The target was a phosphoesterase from a Chloroflexota bacterium.

Target sequence: MIRIGLISDTHIPHRLAALPPAVFEKLAGVDLILHAGDVDDLKVLAQLGRIAPTLGVRGNIHFQALAPNDRALPLALPLEIHGHRLLLTHGHLSLWHSLTDKRYGIQSLLGWRVDDGTVNRRLIRRLARAFPQAEIIIFGHSHKPCVERVDHQLFVNPGAVCPTPWASPSVGILHLAPGQVEVELLPLDR

Starting binder: MDENEILGEIFFYKLKKEIPEYYAKVIKFLKKNNIKLGPYSDEQFEEYRKASGYSLEELEKLRKKR

In silico complex, binder last:
């Protein structure tokens, strides 16, 4: 059994000054950490590395400010762990998709009701099309946590560490053994 | 180099350059736990190879150094 910490959208230092202590508490004892993007500063990966070895992917910050550190991270990171094919990605597959996703965020900030699952469902549809061979897809971008199974694929968004108006901050833990997959989402505020 | 080490050079070249001790720790952990990077499509591999600055010839030499 390997325990994998799932974290996304930390936005340090652009939205948060530092990793909240709750991250270290909730992810204590995991064997590996996967960061699903918006790692603004590579030093965040090393800070998470105090808990466990950490891998990250490129986020969509490139449209707001082209952070030099984020350019070197892969857009998608396929992994094989205990026979499970994982894909780690942020979920922004093109410039057009990034602009569309921002529109839903703006609508939510203006108090308009957006179906809480709409952004995740759009991301899941795109990811299923793009990575049909992945068994488990870890993604971020929407800042909305979810665990959804579509056909033979499991989609996990651990949520965002940075605060948002539509979801409490959260992380996740993925438990893998040969033939076994379990996921839990952990709020950072309790 | 084994395949994880080759892929690590391509996909994490900036991490290796900026925080080399941490990069080495991550690569060692992947090997110890039989965690495999990949598979990648040819298009993805070429994209990251070009971004990393490695030529195909350089990668072949790294594969053969053992």
């Amino acid at each position: 059994m390997i325990r994998i910490g799932l974290i996304s959208d930390t936005h340090i230092p652009h939205r948060l000054a530092a990793l909240p202590p709750a991250v270290f508490e909730k992810l204590a004892g995991v064997d590996l950490i996967l960061h699903a993007g918006d790692v603004d500063d590579l030093k965040v990966l090393a800070q998470l590395g105090r808990i466990a070895p950490t891998l990250g992917v490129r986020g969509n910050i490139h449209f707001q400010a082209l952070a030099p550190n984020d350019r070197a991270l892969p857009l998608a990171l396929p992994l094989e762990i205990h026979g499970h094919r994982l894909l780690l990605t942020h979920g922004h597959l093109s410039l057009w998709h990034s602009l569309t996703d921002k529109r839903y965020g703006i609508q939510s900030l203006l108090g308009w009701r957006v179906d809480d699952g709409t952004v995740n469902r759009r991301l899941i549809r795109r990811l299923a099309r793009a990575f049909p061979q992945a068994e488990i897809i870890i993604f971020g971008h929407s800042h909305k946590p979810c665990v959804e199974r579509v056909d033979h694929q499991l989609f996990v968004n651990p949520g965002a560490v940075c605060p948002t108006p539509w979801a409490s901050p959260s992380v996740g833990i993925l438990h893998l053994a040969p033939g076994q997959v379990e996921v839990e989402l952990l709020p950072l505020d309790r | 180099m084994d395949e994880n080490e080759i892929l690590g050079e391509i996909f994490f070249y900036k991490l290796k350059k900026e925080i080399p001790e941490y990069y080495a720790k991550v690569i060692k952990f992947l090997k110890k736990n039989n965690i495999k990077l990949g598979p990648y499509s040819d298009e993805q591999f070429e994209e990251y190879r070009k971004a990393s600055g490695y030529s195909l010839e350089e990668l072949e030499k790294l594969r053969k150094k053992r």

All complexes described here were modeled, and all outcomes are predictions drawn from those models rather than measurements.

## Mutant 1: G38W

G38W, in a binder loop, ranked better than the starting design and became the incumbent. Gly38 had offered only a backbone hydrogen bond to target Pro78. As the binder shifted, tryptophan kept that bond, lay against target Pro78, Leu79, Glu80, Arg85, Leu87, Gln133 and Ala134, and hydrogen-bonded to the backbones of Leu79 and Leu86. Its broad ring probably covered surface that glycine had left bare.

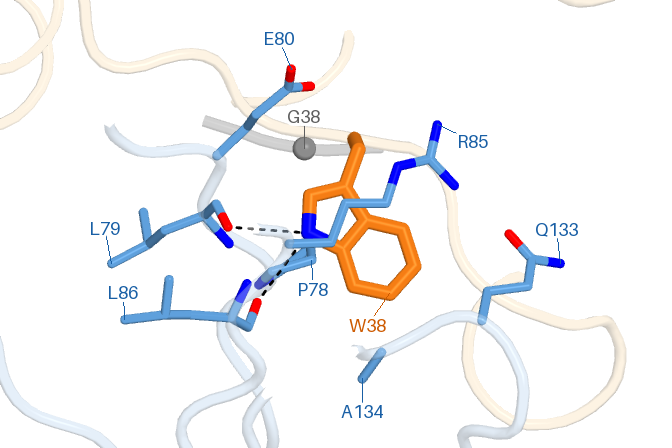
G38W beside target Pro78, Leu79 and Arg85, with the old residue gray, the new one orange and the target's residues blue. Throughout, dashed lines are the polar contacts of just the one model drawn; a bond that most other predictions lack is treated as absent in the text.

## Mutant 2: R49Q

R49Q, in helix 3, ranked worse than the incumbent and was dropped. Neither residue touched the target consistently, so the contacts did not explain the result.

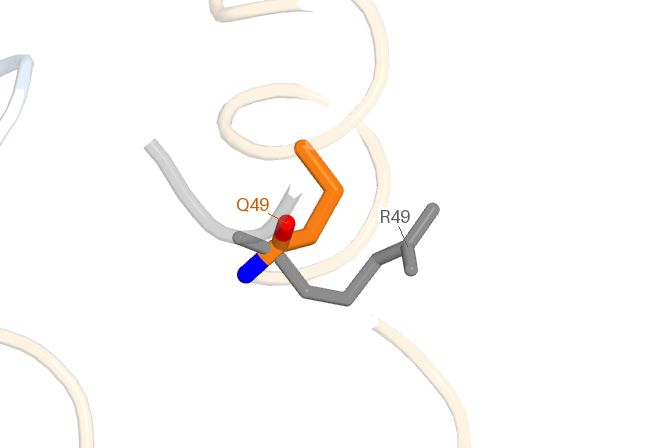
R49Q, with the old binder overlaid on the new pose and no target residue near enough to draw.

## Mutant 3: F12L/L30V

Pairing F12L in helix 1 with L30V in helix 2 gave a worse rank. Phe12 had rested on target Pro74 and Leu77, whereas leucine met target Leu55 in a shifted complex. Val30 lost the faint contacts of Leu30 with target Leu55 and Leu79. Smaller side chains may have filled this hydrophobic surface less well, but neither mutation was tested alone.

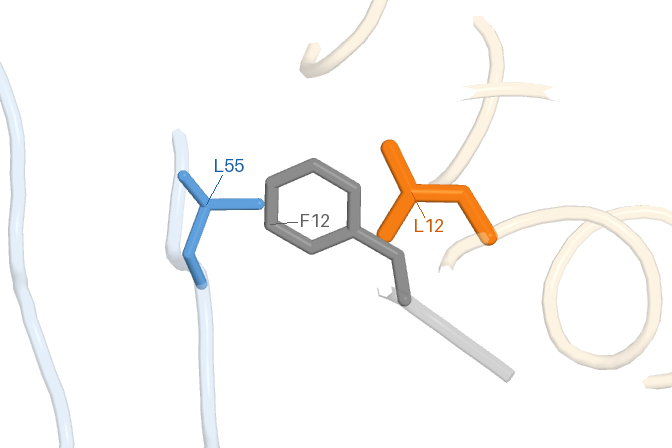
F12L near target Leu55, with the old binder overlaid on the new pose.

## Mutant 4: L15F/L37R

L15F/L37R ranked about level with the incumbent and was not kept. In helix 1, Leu15 had touched target Ala72 and shared a backbone hydrogen bond with it; Phe15 met target Leu73 instead. In the loop, Arg37 leaned on target Pro78, which Leu37 had only grazed. The binder moved, apparently trading contacts without net benefit.

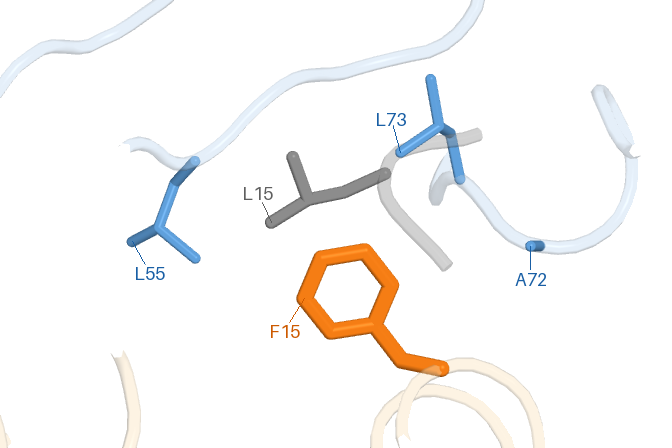
L15F among target Leu55, Ala72 and Leu73, with the binders superimposed.

## Mutant 5: K36T/Y40L

The loop mutations K36T/Y40L ranked better, and both were carried forward. Thr36 preserved the backbone hydrogen bond to target Glu80. Leu40 retained the tyrosine's contacts with target Pro78 and Phe131 but gave up Ala76 and Leu87. Meanwhile, binder Gln44 gained packing against target Phe131 and hydrogen bonds to Gln133 and the Ala130 backbone. The smaller leucine may have let helix 3 approach, although the credit could not be divided between the mutations.

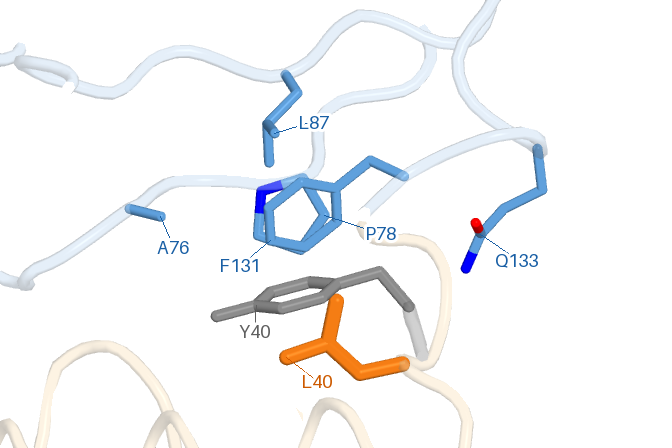
Y40L with target Ala76, Pro78, Leu87 and Phe131.

## Mutant 6: L15I

L15I left the rank essentially unchanged, and the incumbent stood. Isoleucine lost the backbone hydrogen bond to target Ala72 but packed against Ala72 and Leu73, suggesting that hydrophobic contact could substitute for that bond.

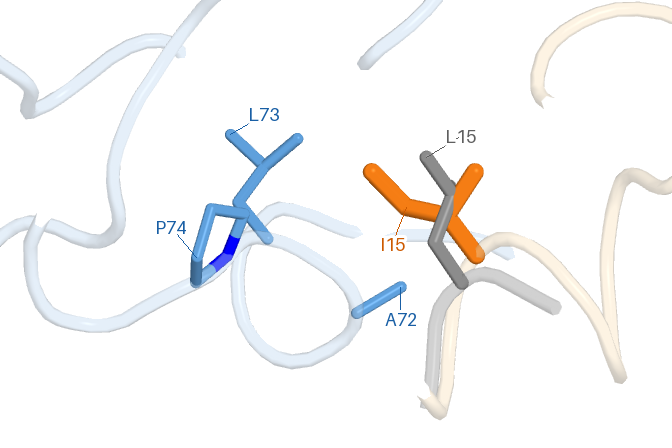
L15I beside target Ala72, Leu73 and Pro74.

## Mutant 7: W38G

The reversion W38G ranked far worse. Glycine kept the backbone bond to target Pro78, but all the tryptophan's other interactions vanished. The binder also shifted, breaking the bond between its Leu15 and target Ala72. This supported the view that the tryptophan side chain anchored the wider interface.

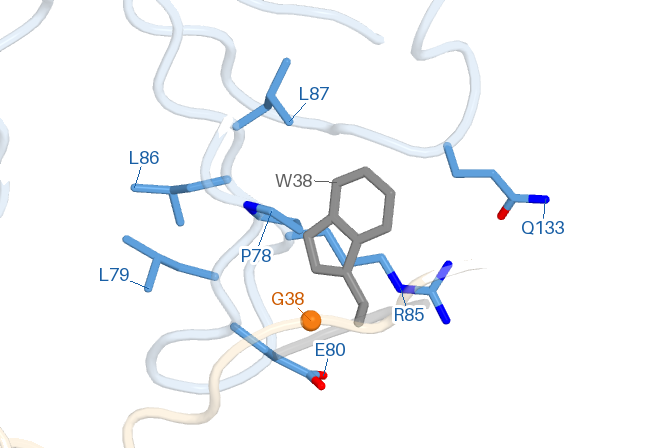
W38G with target Pro78 to Glu80 and Arg85 to Leu87.

## Mutant 8: L37R/Q44R

With L37R/Q44R, the rank was far worse. Arg37 again met target Pro78. In helix 3, Arg44 touched target Ala130 and Phe131 but lacked the glutamine's hydrogen bonds, and binder Phe12 left target Pro74 and Leu77 as the complex rearranged. Because L37R had been tolerated alongside L15F, Q44R was the likelier cause, though it was never isolated.

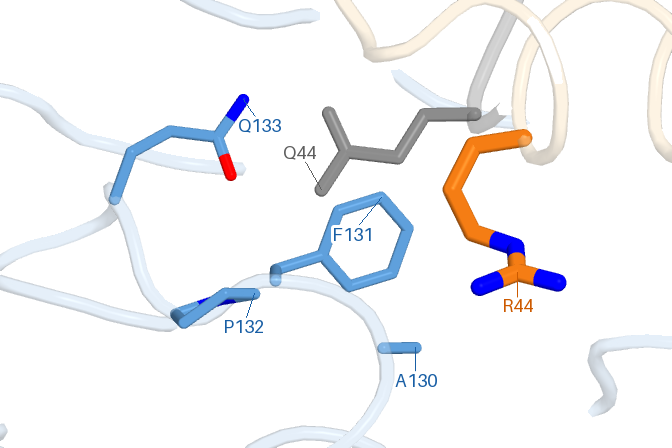
Q44R beside target Ala130 to Gln133.

## Mutant 9: P39A/Y54L

P39A/Y54L, both in loops, made no real difference to the rank and was set aside. Alanine brushed target Gln133 as proline had, and Leu54 lost the tyrosine's marginal contact with target Arg58. Neither position appeared to contribute much.

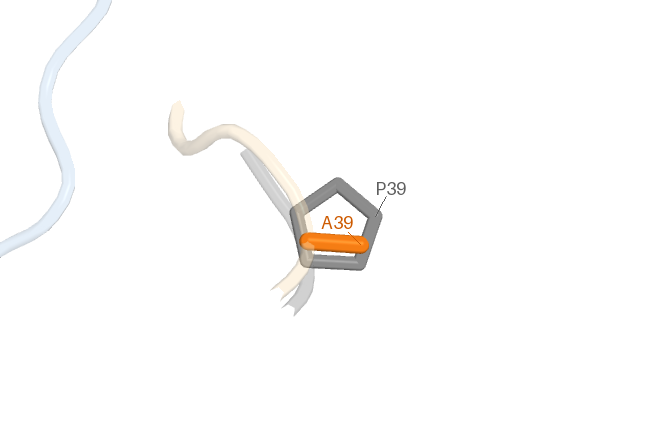
P39A, with no target residue near enough to draw.

## Mutant 10: Q44E

Q44E ranked worse. Glutamate still touched target Phe131 and hydrogen-bonded to Gln133, even adding contacts with Pro132 and the Gln133 backbone, but it lost the bond to the Ala130 backbone. Binder Tyr48 also lost its bond to the backbone of target Leu75. Glutamine's amide can donate a hydrogen bond to a carbonyl, whereas a carboxylate cannot, which may explain the preference.

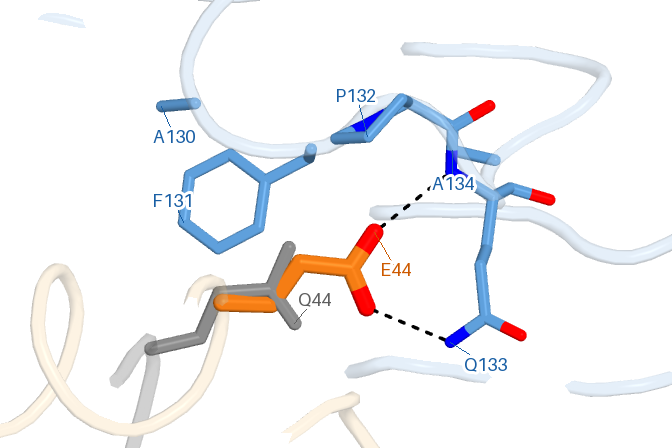
Q44E beside target Ala130 to Ala134.

## Mutant 11: I19L

The loop mutation I19L ranked about the same and was not adopted. Both isomers made only glancing contact with target Leu42 and Ala72, so the branching of the side chain probably mattered little.

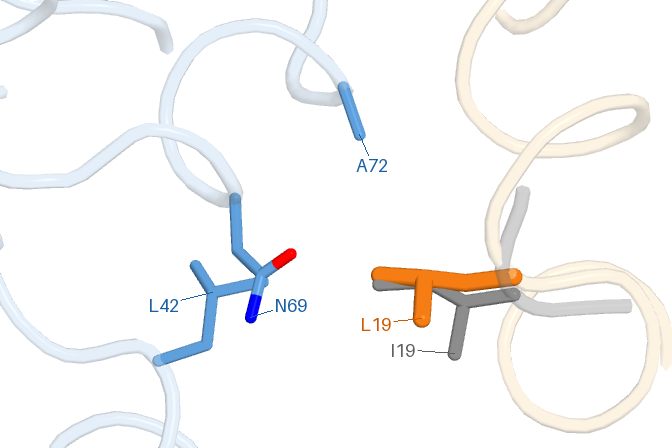
I19L near target Leu42, Asn69 and Ala72.

## Mutant 12: E47L

E47L, in helix 3, ranked on a par with the incumbent, which stayed. Glu47 had lain against target Trp96 and Leu99 and hydrogen-bonded to Ser98, whereas leucine made no lasting contact. Those interactions seemed dispensable, perhaps because an exposed polar group can bond to water just as well.

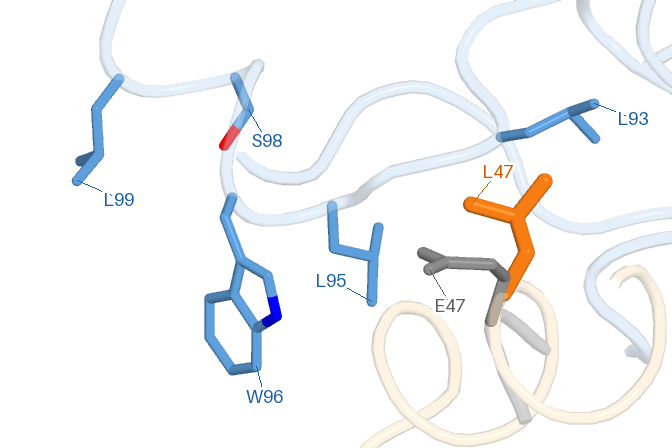
E47L near target Trp96, Ser98 and Leu99.

## Mutant 13: I35L/A51D

The double mutant I35L/A51D ranked far worse. In the loop, Ile35 had contacted target Leu79 and Ile81, but leucine reached only Ile81. In helix 3, Asp51 pressed against target Leu75, which alanine had merely skimmed. Either poorer loop packing or a charge placed against a hydrophobic residue could have been responsible.

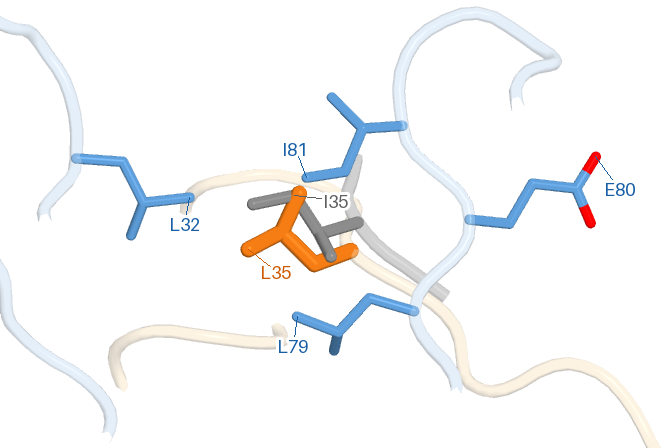
I35L with target Leu32, Leu79, Glu80 and Ile81.

## Mutant 14: L15M/W38E

L15M/W38E ranked far worse than the incumbent. The complex could not be modeled reliably, so no new contacts could be assigned. Replacing the extensively packed tryptophan with a smaller, charged residue was the likely cause, given W38G, but a contribution from Met15 could not be excluded.

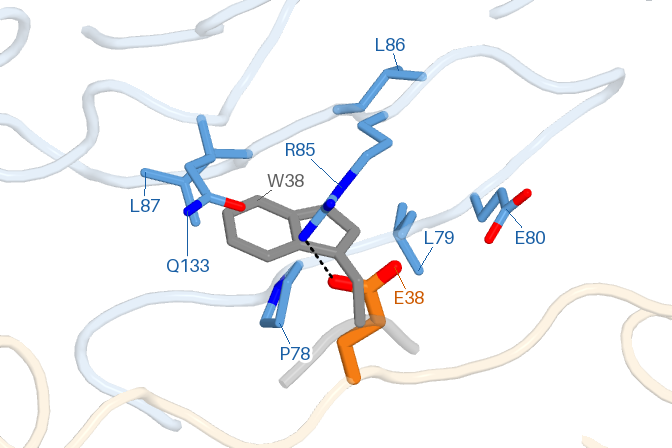
W38E with target Pro78 to Glu80, Arg85 to Leu87 and Gln133.

## Mutant 15: G8Q

G8Q, in helix 1, ranked better and joined G38W/K36T/Y40L in the incumbent. Neither residue made persistent contact with the target, although binder Leu37 gained packing against target Leu79. Glutamine favors a helix more than glycine does and may have steadied the binder, but the contacts alone gave no clear explanation.

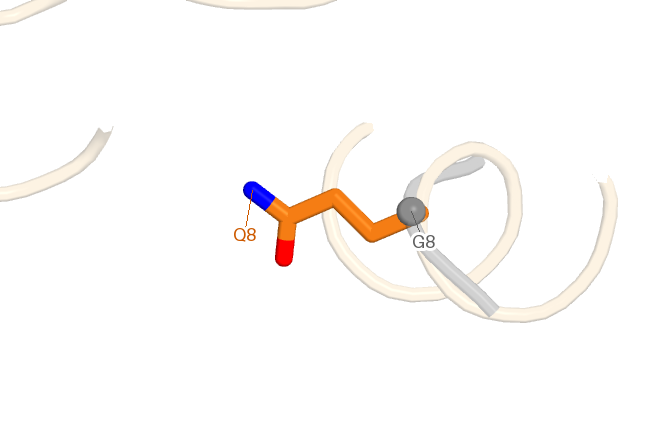
G8Q, with no target residue close enough to show.

## Mutant 16: L15R/L62E

Combining L15R with L62E produced a far worse rank. Arg15 lost the backbone bond to target Ala72 and found no stable replacement. In helix 4, Glu62 formed a salt bridge with target Arg58 where leucine had made no regular contact. The binder nevertheless shifted, separating its Phe11 from target Pro78 and its Phe12 from target Leu77. The new ion pair apparently could not offset the losses.

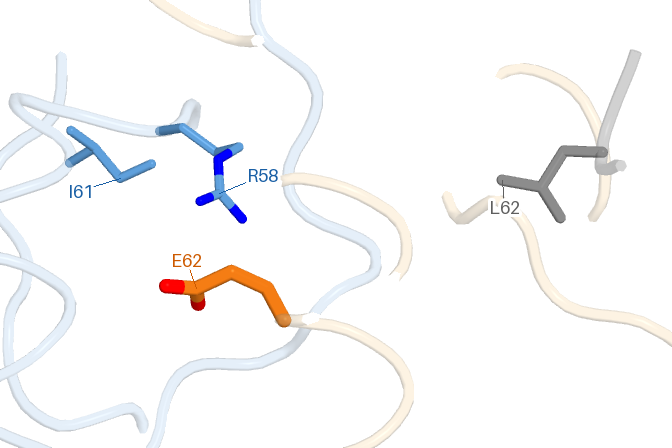
L62E near target Arg58 and Ile61, with the binders superimposed.

## Mutant 17: F11L

F11L, in helix 1, ranked worse. Leucine still touched target Pro78, but binder Tyr48 and Ser52 lost their respective hydrogen bond and packing with target Leu75, and binder Leu37 moved from target Leu79 to Pro78. The larger aromatic ring may have helped hold those residues in place.

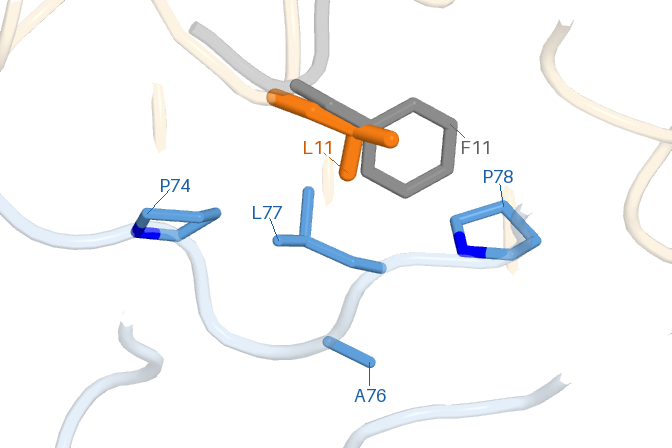
F11L with target Pro74, Ala76, Leu77 and Pro78.

## Mutant 18: L15R

On its own, L15R ranked far worse, so this mutation did not need L62E to do harm. Arginine lost the backbone bond to target Ala72 and scarcely reached Ala72 or Leu73, while binder Phe12 left target Pro74. Since isoleucine and phenylalanine had lost the same bond without an evident penalty, the likelier problem was a charge where hydrophobic packing was needed.

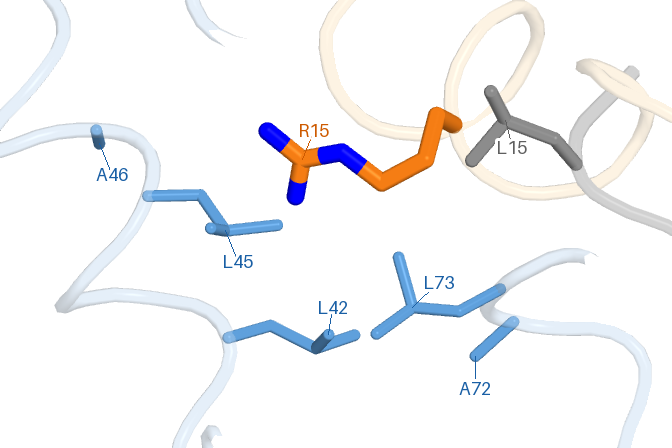
L15R among target Leu42, Leu45, Ala72 and Leu73.

## The resulting design

Mutant 15, carrying G8Q/K36T/G38W/Y40L, was the best overall. It ranked far better than the starting binder, and its interface was predicted with confidence.

Final binder: MDENEILQEIFFYKLKKEIPEYYAKVIKFLKKNNITLWPLSDEQFEEYRKASGYSLEELEKLRKKR

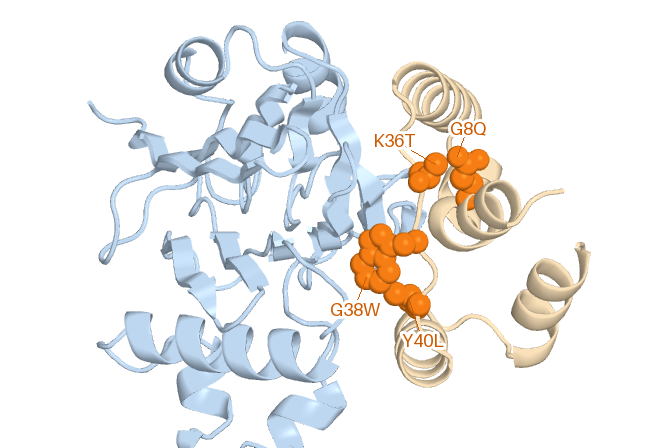
The final complex, with the target pale blue, the binder pale orange and the side chains that differ from the start as orange spheres.

The predictions favored, above all, tryptophan at binder position 38, lying across the target strands at Pro78 to Glu80 and Arg85 to Leu87, in a loop held by backbone hydrogen bonds from positions 36 and 38. They also favored a hydrophobic residue at 15 near target Ala72, phenylalanine at 11 against target Pro78, and a neutral amide at 44 bonding to target Ala130 and Gln133. Glutamine was preferred to glycine at 8, and arginine to glutamine at 49, despite their lack of steady contacts.

Support for binder Phe12, Ile35, Thr36 and Leu40 came only from paired mutations. Binder Tyr22, Val26, Phe29 and Tyr48 also lined the modeled interface but were never varied, while positions 19, 39, 47 and 54 tolerated the substitutions tried. The predictions argued against removing the tryptophan, placing a charge at 15 or 44 (and possibly 51), and shrinking the aromatic side chains at 11 and perhaps 12.